Biochemist: The target is the UPF0311 protein MTES_2398.

Target sequence: MAPAPSLRYCFTVTAHVAPGIPLEKQGDDVLEFIPITGGPVTGEVTGEIVPGGGDWCLVRADGTYAVEARYLIRTTDGAVIDVYNVGVVREPANGEPYFESTPRFRTVAPHLQWLTRSMFVGRATANAHDTTIEIFEIAN

Starting minibinder sequence: SEEQRKRLLEIKKKIMSLMKKFNVQNSRVIRFVKKMLDSFIEKGEATDEEKDKAYKVFRSFFEKQLSDDELNELLDAFEEFLDVLR

Here is the predicted structure of the unmutated complex.
């Protein structure tokens, strides 16, 4: 049996968010779009989120959320990274919320191709005005 | 009891209003708080351990970004809510 993979911290995305736009309202069954308006990216990838993306959130009957975020990052050296991040949120009852994801990246920048040659996980923390996502490479 | 449930709902409204007053914009935090409060209202009771965990989680949503005065006002309201639970 192969050993369990390790996680290598790479960078943090801080997504500034605007109020959600509900797409469907049936009690607690909500499909909601959360605009992402910008925010810094720090670490091995450094830059800013390009406004205009967002996070599609489906609240399920069992209290879990399926989330899909799509946005661009512009790095300080001018490269552009297309981010597609799919995740799961479990609402807290009396413990910590679960907020984990599997981001995917596309970019033509040669020096950023390490983003397309590995698998990654994200751990997110929701705060009053933003959501931070720490990105880890699944490593050997 | 019906009186307890009515009191909890009143405090929930106060907490939701405070988040609006303090310009809490993250829908995910708003939903987490609403669901946490609704879960406790449905149960009507919580152990001291459950209350302590809930308090720490609630605090964590706001402590990095709200002022000390705003945070304390929210925490005072949440403590009032927890005190009504059996």
């Amino acid at each position: 049996m192969a050993p369990a993979p390790s996680l290598r911290y790479c960078f943090t995305v801080t997504a500034h968010v605007a109020p959600g736009i509900p797409l469907e309202k049936q009690g607690d069954d909500v499909l909601e779009f959360i605009p992402i308006t910008g925010g810094p990216v720090t670490g091995e990838v450094t830059g800013e989120i390009v406004p205009g993306g967002g996070d599609w959130c489906l609240v399920r009957a069992d209290g879990t959320y399926a989330v899909e975020a799509r946005y661009l990052i512009r790095t300080t050296d001018g490269a552009v990274i297309d981010v597609y991040n799919v995740g799961v949120v479990r609402e807290p009852a009396n413990g910590e919320p679960y907020f984990e994801s599997t981001p995917r990246f596309r970019t033509v920048a040669p020096h950023l191709q390490w983003l397309t040659r590995s698998m990654f996980v994200g751990r997110a923390t929701a705060n009053a005005h933003d959501t931070t996502i720490e990105i880890f490479e699944i490593a050997n | 009891s019906e009186e307890q449930r009515k009191r909890l709902l009143e405090i929930k409204k106060k907490i939701m209003s405070l988040m609006k007053k303090f310009n809490v914009q993250n829908s995910r935090v708003i939903r987490f708080v609403k669901k946490m409060l609704d879960s406790f209202i449905e149960k009507g009771e919580a152990t001291d351990e459950e209350k302590d965990k809930a308090y720490k989680v609630f605090r964590s949503f706001f402590e990095k970004q709200l002022s000390d005065d705003e945070l304390n006002e929210l925490l005072d309201a949440f403590e009032e809510f927890l005190d009504v639970l059996r």

Structural biologist: Every structure and effect on binding here is computed, not measured, and reflects how a structure prediction model judges the interface.

Biochemist: The first round puts glutamine in place of Val29, a binder residue in helix 2 that rests against the target's Ala126 and Asn127. What happens?

Structural biologist: The edit is predicted to be strongly deleterious. No reliable pose emerges, so I can only infer that this spot suits a compact nonpolar side chain better than a longer, polar one.

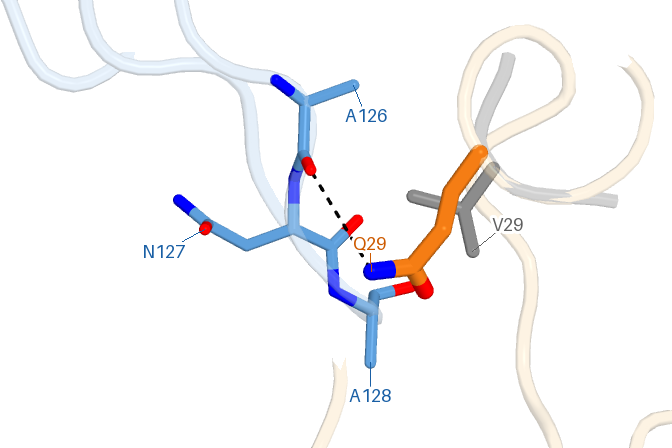
Glutamine (orange) in place of Val29 (gray), with target residues Ala126, Asn127 and Ala128 in blue. These views use one predicted model apiece and draw its polar contacts as dashes; the text follows the consensus of the predictions, so the two can differ.

Biochemist: And leucine in place of Gln65, in helix 3?

Structural biologist: The glutamine lies against target His129 and hydrogen-bonds to Asp130 and the backbone of Ala128 and His129. Leucine is predicted to be deleterious. It touches Ala128 and His129 but cannot make those bonds, which probably explains the loss.

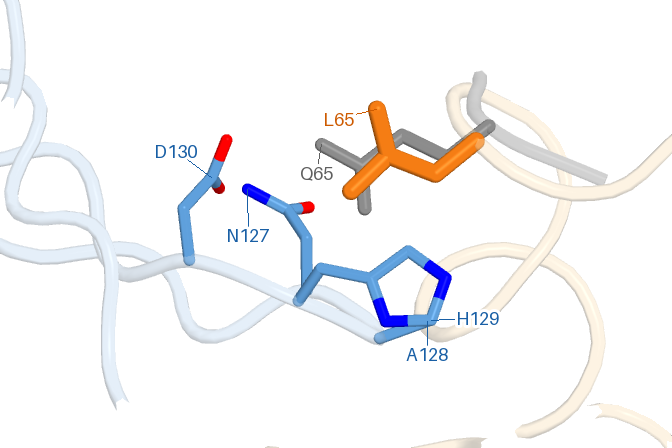
Leucine in place of Gln65, beside target Ala128, His129 and Asp130.

Biochemist: What about lysine in place of Gln25 with asparagine in place of Lys35?

Structural biologist: Gln25, in the loop before helix 2, bonds backbone to backbone with target Ala128. Lys35, on that helix, forms a salt bridge with target Asp28 and touches Glu91. The pair is predicted to be beneficial, and this becomes the parent sequence. Lys25 keeps the backbone bond, while Asn35 trades the salt bridge for a hydrogen bond to Glu91. I cannot credit either edit alone.

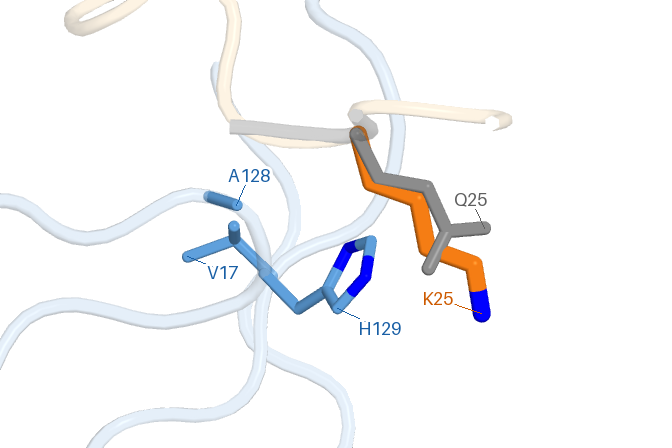
Lysine in place of Gln25, near target Val17, Ala128 and His129.

Biochemist: Next, threonine in place of Lys25 and tyrosine in place of Asn26?

Structural biologist: Beside Lys25's backbone bond, Asn26 touches target Val17 and hydrogen-bonds to Thr131 and the backbone of Asn127, Ala128 and Asp130. This round is predicted to be strongly deleterious. Tyr26 reaches target Ile34 and Ala126 and keeps the Thr131 bond, but both positions lose their bonds to the target backbone. Added bulk apparently cannot replace that network.

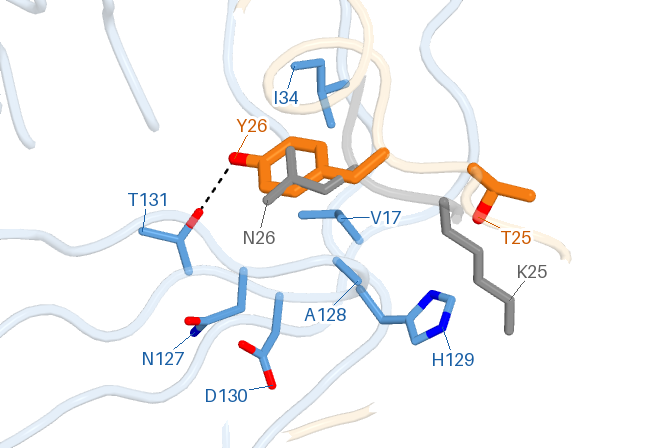
Tyrosine in place of Asn26 and threonine in place of Lys25, with target Val17, Ile34 and Asn127 through Thr131.

Biochemist: How about glycine in place of Val24 and valine in place of Leu66?

Structural biologist: Both sit in loops, Val24 against target Ala128 and Leu66 just grazing Ala128 and His129. Together the edits are predicted to be deleterious. Neither new residue makes much contact, and binder Gln65 loses its bonds to Ala128 and Asp130. Glycine may loosen the loop, though its effect is not isolated.

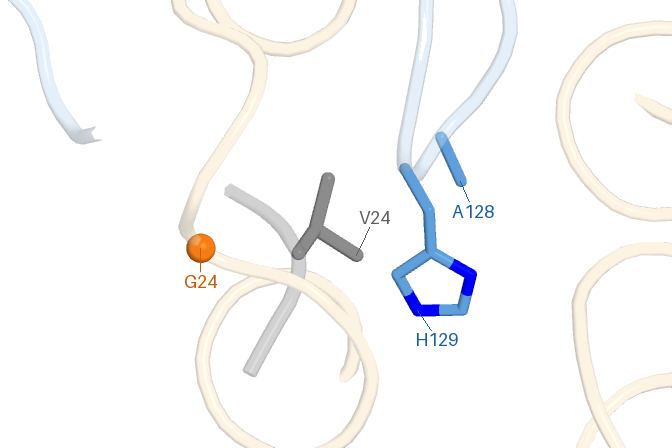
Glycine in place of Val24, near target Ala128 and His129.

Biochemist: What does valine in place of Phe32 do?

Structural biologist: This helix 2 ring lies against target Tyr65, Val89 and Glu91, and replacing it is predicted to be deleterious. Valine touches Glu91 and Pro92 but seems too short to cover the hydrophobic surface of Tyr65 and Val89.

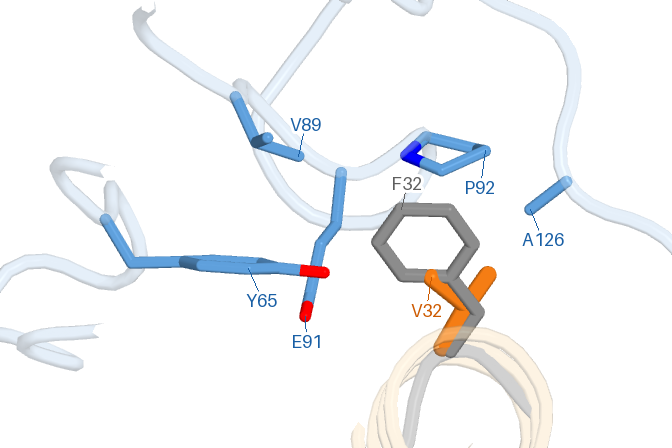
Valine in place of Phe32, with target Tyr65, Val89, Glu91 and Pro92.

Biochemist: And glutamine in place of Asn23, a loop residue that only brushes target His129?

Structural biologist: That is predicted to be neutral, so the parent sequence stays. Glutamine's contact is just as faint, suggesting that the amide's reach matters little here.

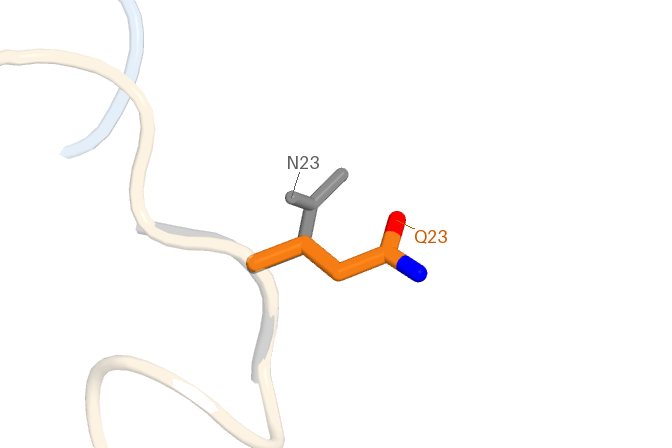
Glutamine in place of Asn23, with no target residue close enough to show.

Biochemist: Then tyrosine in place of Lys53, in helix 3?

Structural biologist: The lysine hardly reaches target Asn94 and Gly95. The prediction is neutral, and the edit is not kept. Tyrosine settles against Gly95 and hydrogen-bonds to its backbone, so a new contact need not bring a gain.

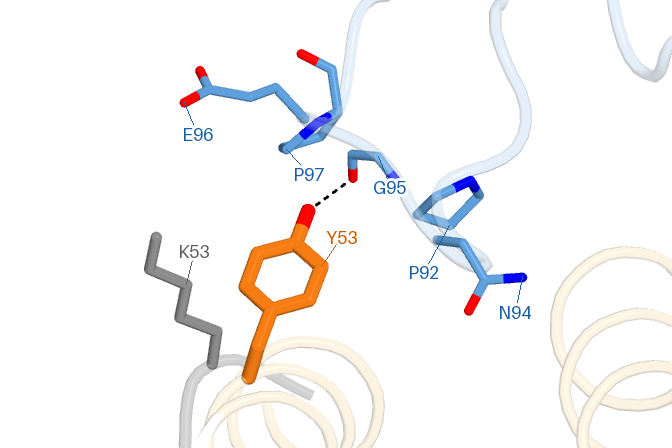
Tyrosine in place of Lys53, near target Asn94, Gly95 and Glu96.

Biochemist: Suppose glutamine in place of Asn23 comes with glutamine in place of Phe61?

Structural biologist: Asn23 skims target His129, and Phe61, in helix 3, shares a backbone hydrogen bond with Ala128. The combination is predicted to be deleterious. Those contacts survive, but binder Phe32 leaves target Tyr65 and Val89, and binder Asn35 loses its bond to Glu91. Since Gln23 alone is neutral, Gln61 is the likely cause; the ring may brace neighboring side chains.

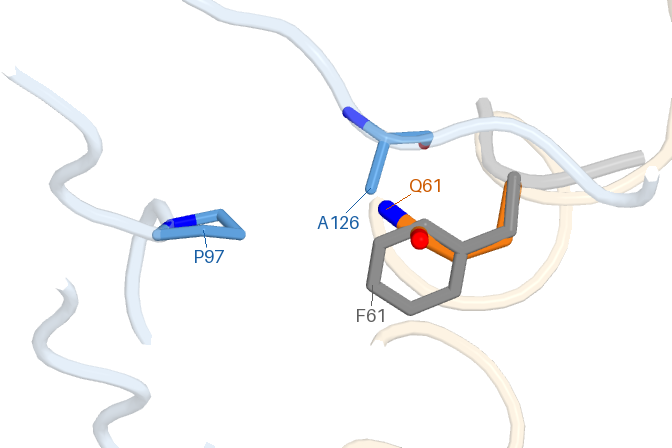
Glutamine in place of Phe61, with target Pro97 and Ala126.

Biochemist: What of phenylalanine in place of Lys25 and tyrosine in place of Arg31?

Structural biologist: Lys25 has its backbone bond to target Ala128, while Arg31, in helix 2, forms a salt bridge with target Glu32 and touches Val59 and Tyr65. These edits are predicted to be deleterious. Phe25 spreads over target Val17, Ala18, Pro19 and His129 without the backbone bond, and Tyr31 retains only Tyr65. Either lost polar interaction could be responsible.

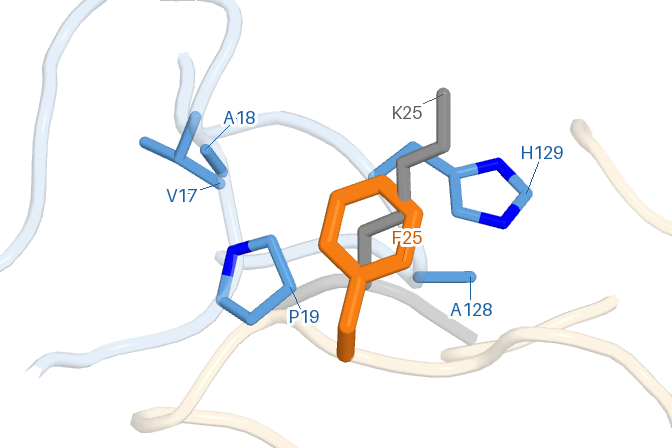
Phenylalanine in place of Lys25, beside target Val17, Ala18, Pro19 and His129.

Biochemist: And leucine in place of Lys25, that same partner of target Ala128, by itself?

Structural biologist: It is predicted to be deleterious. The backbone bond holds and leucine adds contact with target Pro19 and His129, although binder Asn35 no longer packs against Glu91. The contacts offer no clear explanation.

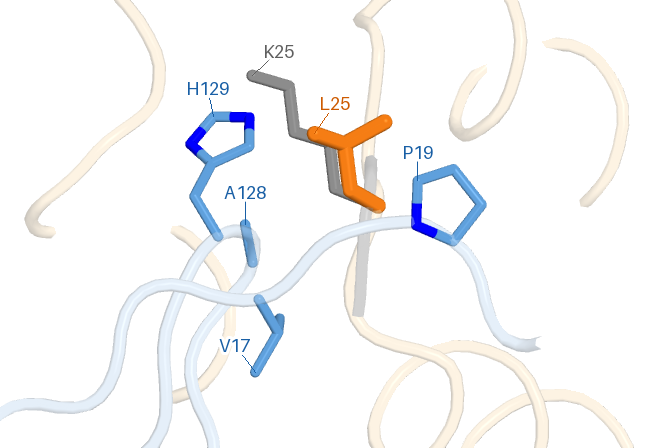
Leucine in place of Lys25, with target Pro19, Ala128 and His129.

Biochemist: How does the design fare with asparagine in place of both Val57 and Gln65?

Structural biologist: In helix 3, Val57 grazes target Gly95 and Pro97, while Gln65 bonds to Ala128, His129 and Asp130. The round is predicted to be beneficial, and both edits enter the parent sequence. Asn65 preserves those bonds and also nestles against Ala128, Asn57 makes little contact, and binder Lys53 gains a salt bridge to target Glu96. The shorter amide may fit more snugly, but neither edit is tested alone.

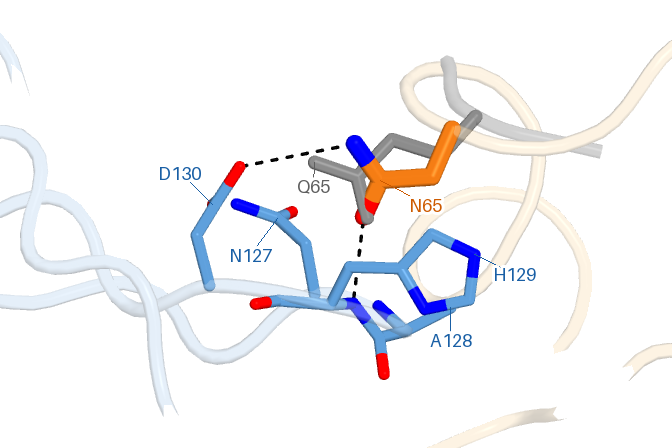
Asparagine in place of Gln65, beside target Ala128, His129 and Asp130.

Biochemist: What about phenylalanine in place of Arg28, in helix 2?

Structural biologist: The arginine forms a salt bridge with target Asp55 and touches Phe99 and Ala126. Phenylalanine is predicted to be beneficial and is carried forward. Its ring sits among target Ile34, Cys57, Tyr65, Val67 and Phe99. Filling this largely hydrophobic pocket probably outweighs the lost salt bridge.

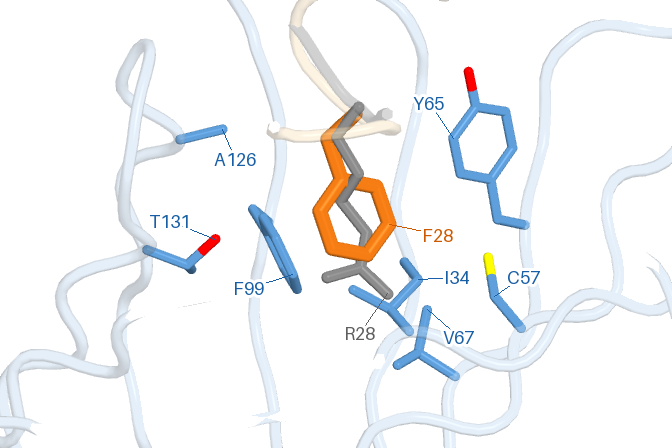
Phenylalanine in place of Arg28, among target Ile34, Cys57, Tyr65, Val67 and Phe99.

Biochemist: Further along that helix, histidine in place of Met36?

Structural biologist: Methionine only brushes target Pro92, yet the edit is predicted to be deleterious. Histidine gains a hydrogen bond to the backbone of target Ala93, which leaves the decline unexplained.

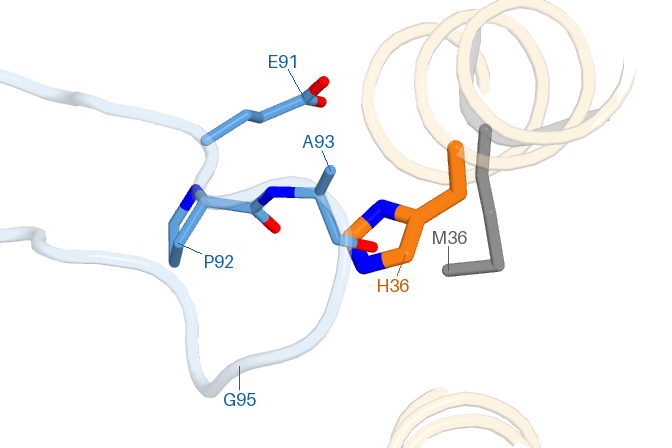
Histidine in place of Met36, near target Pro92 and Ala93.

Biochemist: And threonine in place of Ser39 with lysine in place of Ser60?

Structural biologist: Ser39, in helix 2, has no lasting target contact, and Ser60, in helix 3, skims target Asn127. The predicted effect is neutral. Thr39 meets target Ala93, Lys60 stays marginal, and binder Lys64 pairs with target Asp130. These additions may be too exposed to matter.

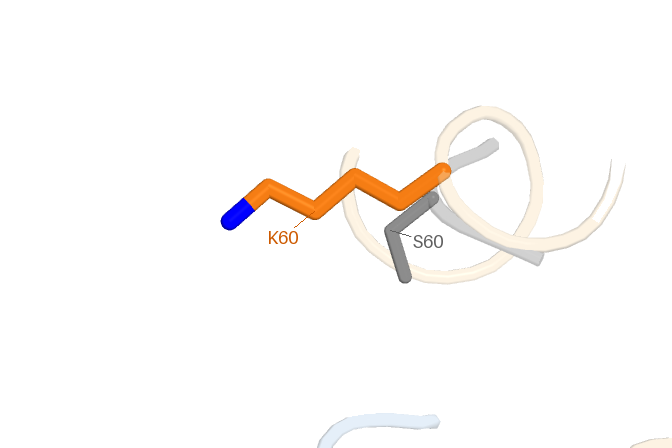
Lysine in place of Ser60, with no target residue close enough to show.

Biochemist: What if lysine in place of Ser60 comes with lysine in place of Arg59?

Structural biologist: Ser60 again starts by grazing target Asn127, and its neighbor has no stable target partner. This too is predicted to be neutral. Lys59 remains unengaged, while Lys60 forms a salt bridge with target Glu96, perhaps offset by the cost of shedding water.

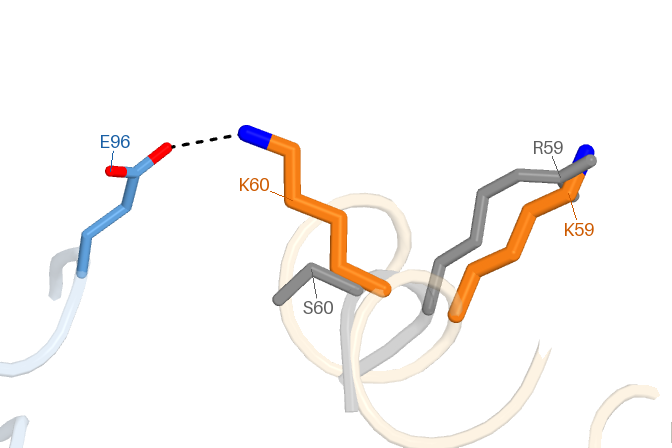
Lysine in place of both Ser60 and Arg59, with target Glu96.

Biochemist: Next, lysine in place of Asn35 and arginine in place of Glu73?

Structural biologist: Asn35 hydrogen-bonds to target Glu91, and Glu73, in helix 4, is off the interface. The pair is predicted to be neutral. Lys35 touches Glu91 without the bond, and Arg73 finds no partner, so that bond looks dispensable.

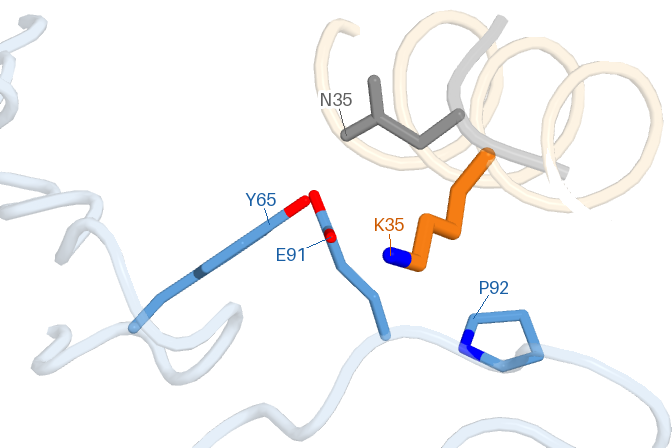
Lysine in place of Asn35, near target Tyr65, Glu91 and Pro92.

Biochemist: How about phenylalanine in place of Met16 with lysine in place of Ser60?

Structural biologist: Met16, in helix 1, makes no consistent target contact, and Ser60 lies just within reach of target Asn127. Again the prediction is neutral. Phe16 stays off the interface, and Lys60 pairs with target Glu96 to no evident advantage.

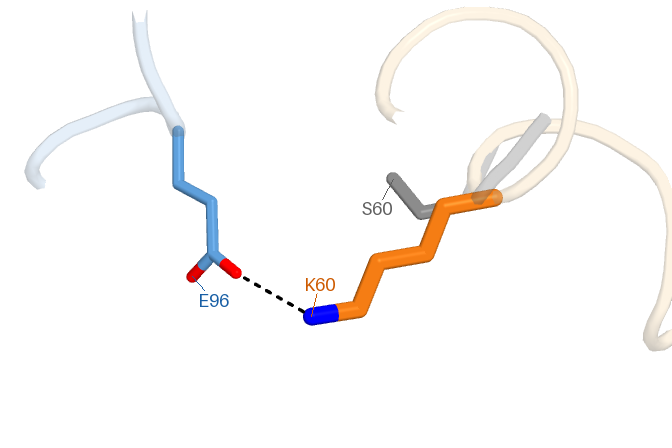
Lysine in place of Ser60, beside target Glu96.

Biochemist: And lysine in place of Asn35 with glutamate in place of Asp69?

Structural biologist: Asn35 has its bond to target Glu91, while Asp69, in helix 4, is unengaged. The edits are predicted to be neutral, leaving the parent sequence unchanged. Glu69 is also unengaged, Lys35 rests against Glu91, and binder Phe40 meets target Asn94. Position 35 seems to accept either residue.

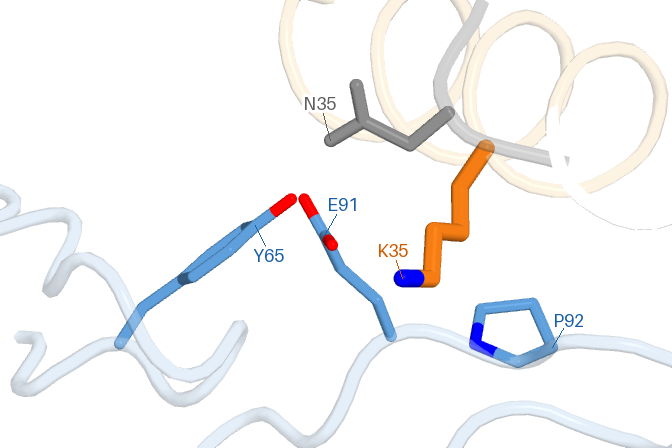
Lysine in place of Asn35, with target Tyr65, Glu91 and Pro92.

Biochemist: Which design comes out best overall?

Structural biologist: The one carrying Lys25, Phe28, Asn35, Asn57 and Asn65. Together these edits are predicted to be strongly beneficial relative to the start, and the interface is modelled with confidence.

Final sequence: SEEQRKRLLEIKKKIMSLMKKFNVKNSFVIRFVKNMLDSFIEKGEATDEEKDKAYKNFRSFFEKNLSDDELNELLDAFEEFLDVLR

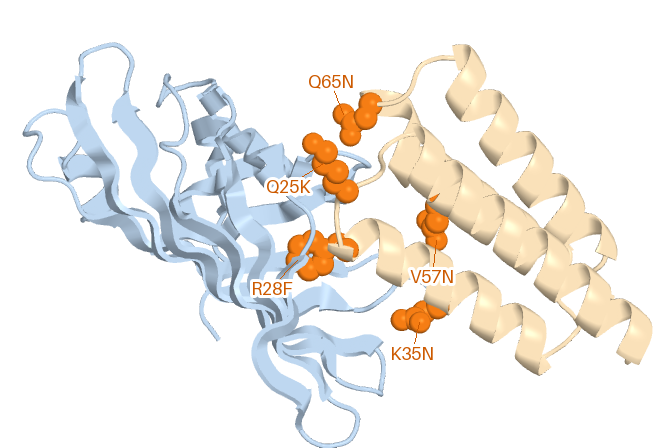
The final complex, with the target pale blue, the binder pale orange and side chains that differ from the start as orange spheres.

Biochemist: So what does this target want from a binder?

Structural biologist: The predictions favor hydrogen bonds along the target's Asn127 to Thr131 stretch, supplied by short amides at binder positions 26 and 65 and by the backbone at 25 and 61. On helix 2, they favor aromatic rings at 28 and 32 for the hydrophobic surface around target Tyr65, and a small nonpolar residue at 29. Binder Arg31, paired with target Glu32, looks worth keeping, as do binder Val24 and Phe61, though the evidence for these, as for Asn26 and Asn65, comes from combined edits.

They disfavor glutamine at 29, valine at 32, leucine at 25 or 65, histidine at 36, and loop edits that give up backbone bonds for bulk. Extra salt bridges at the rim bring little predicted gain, whereas filling the pocket at position 28 is favored even at the price of one.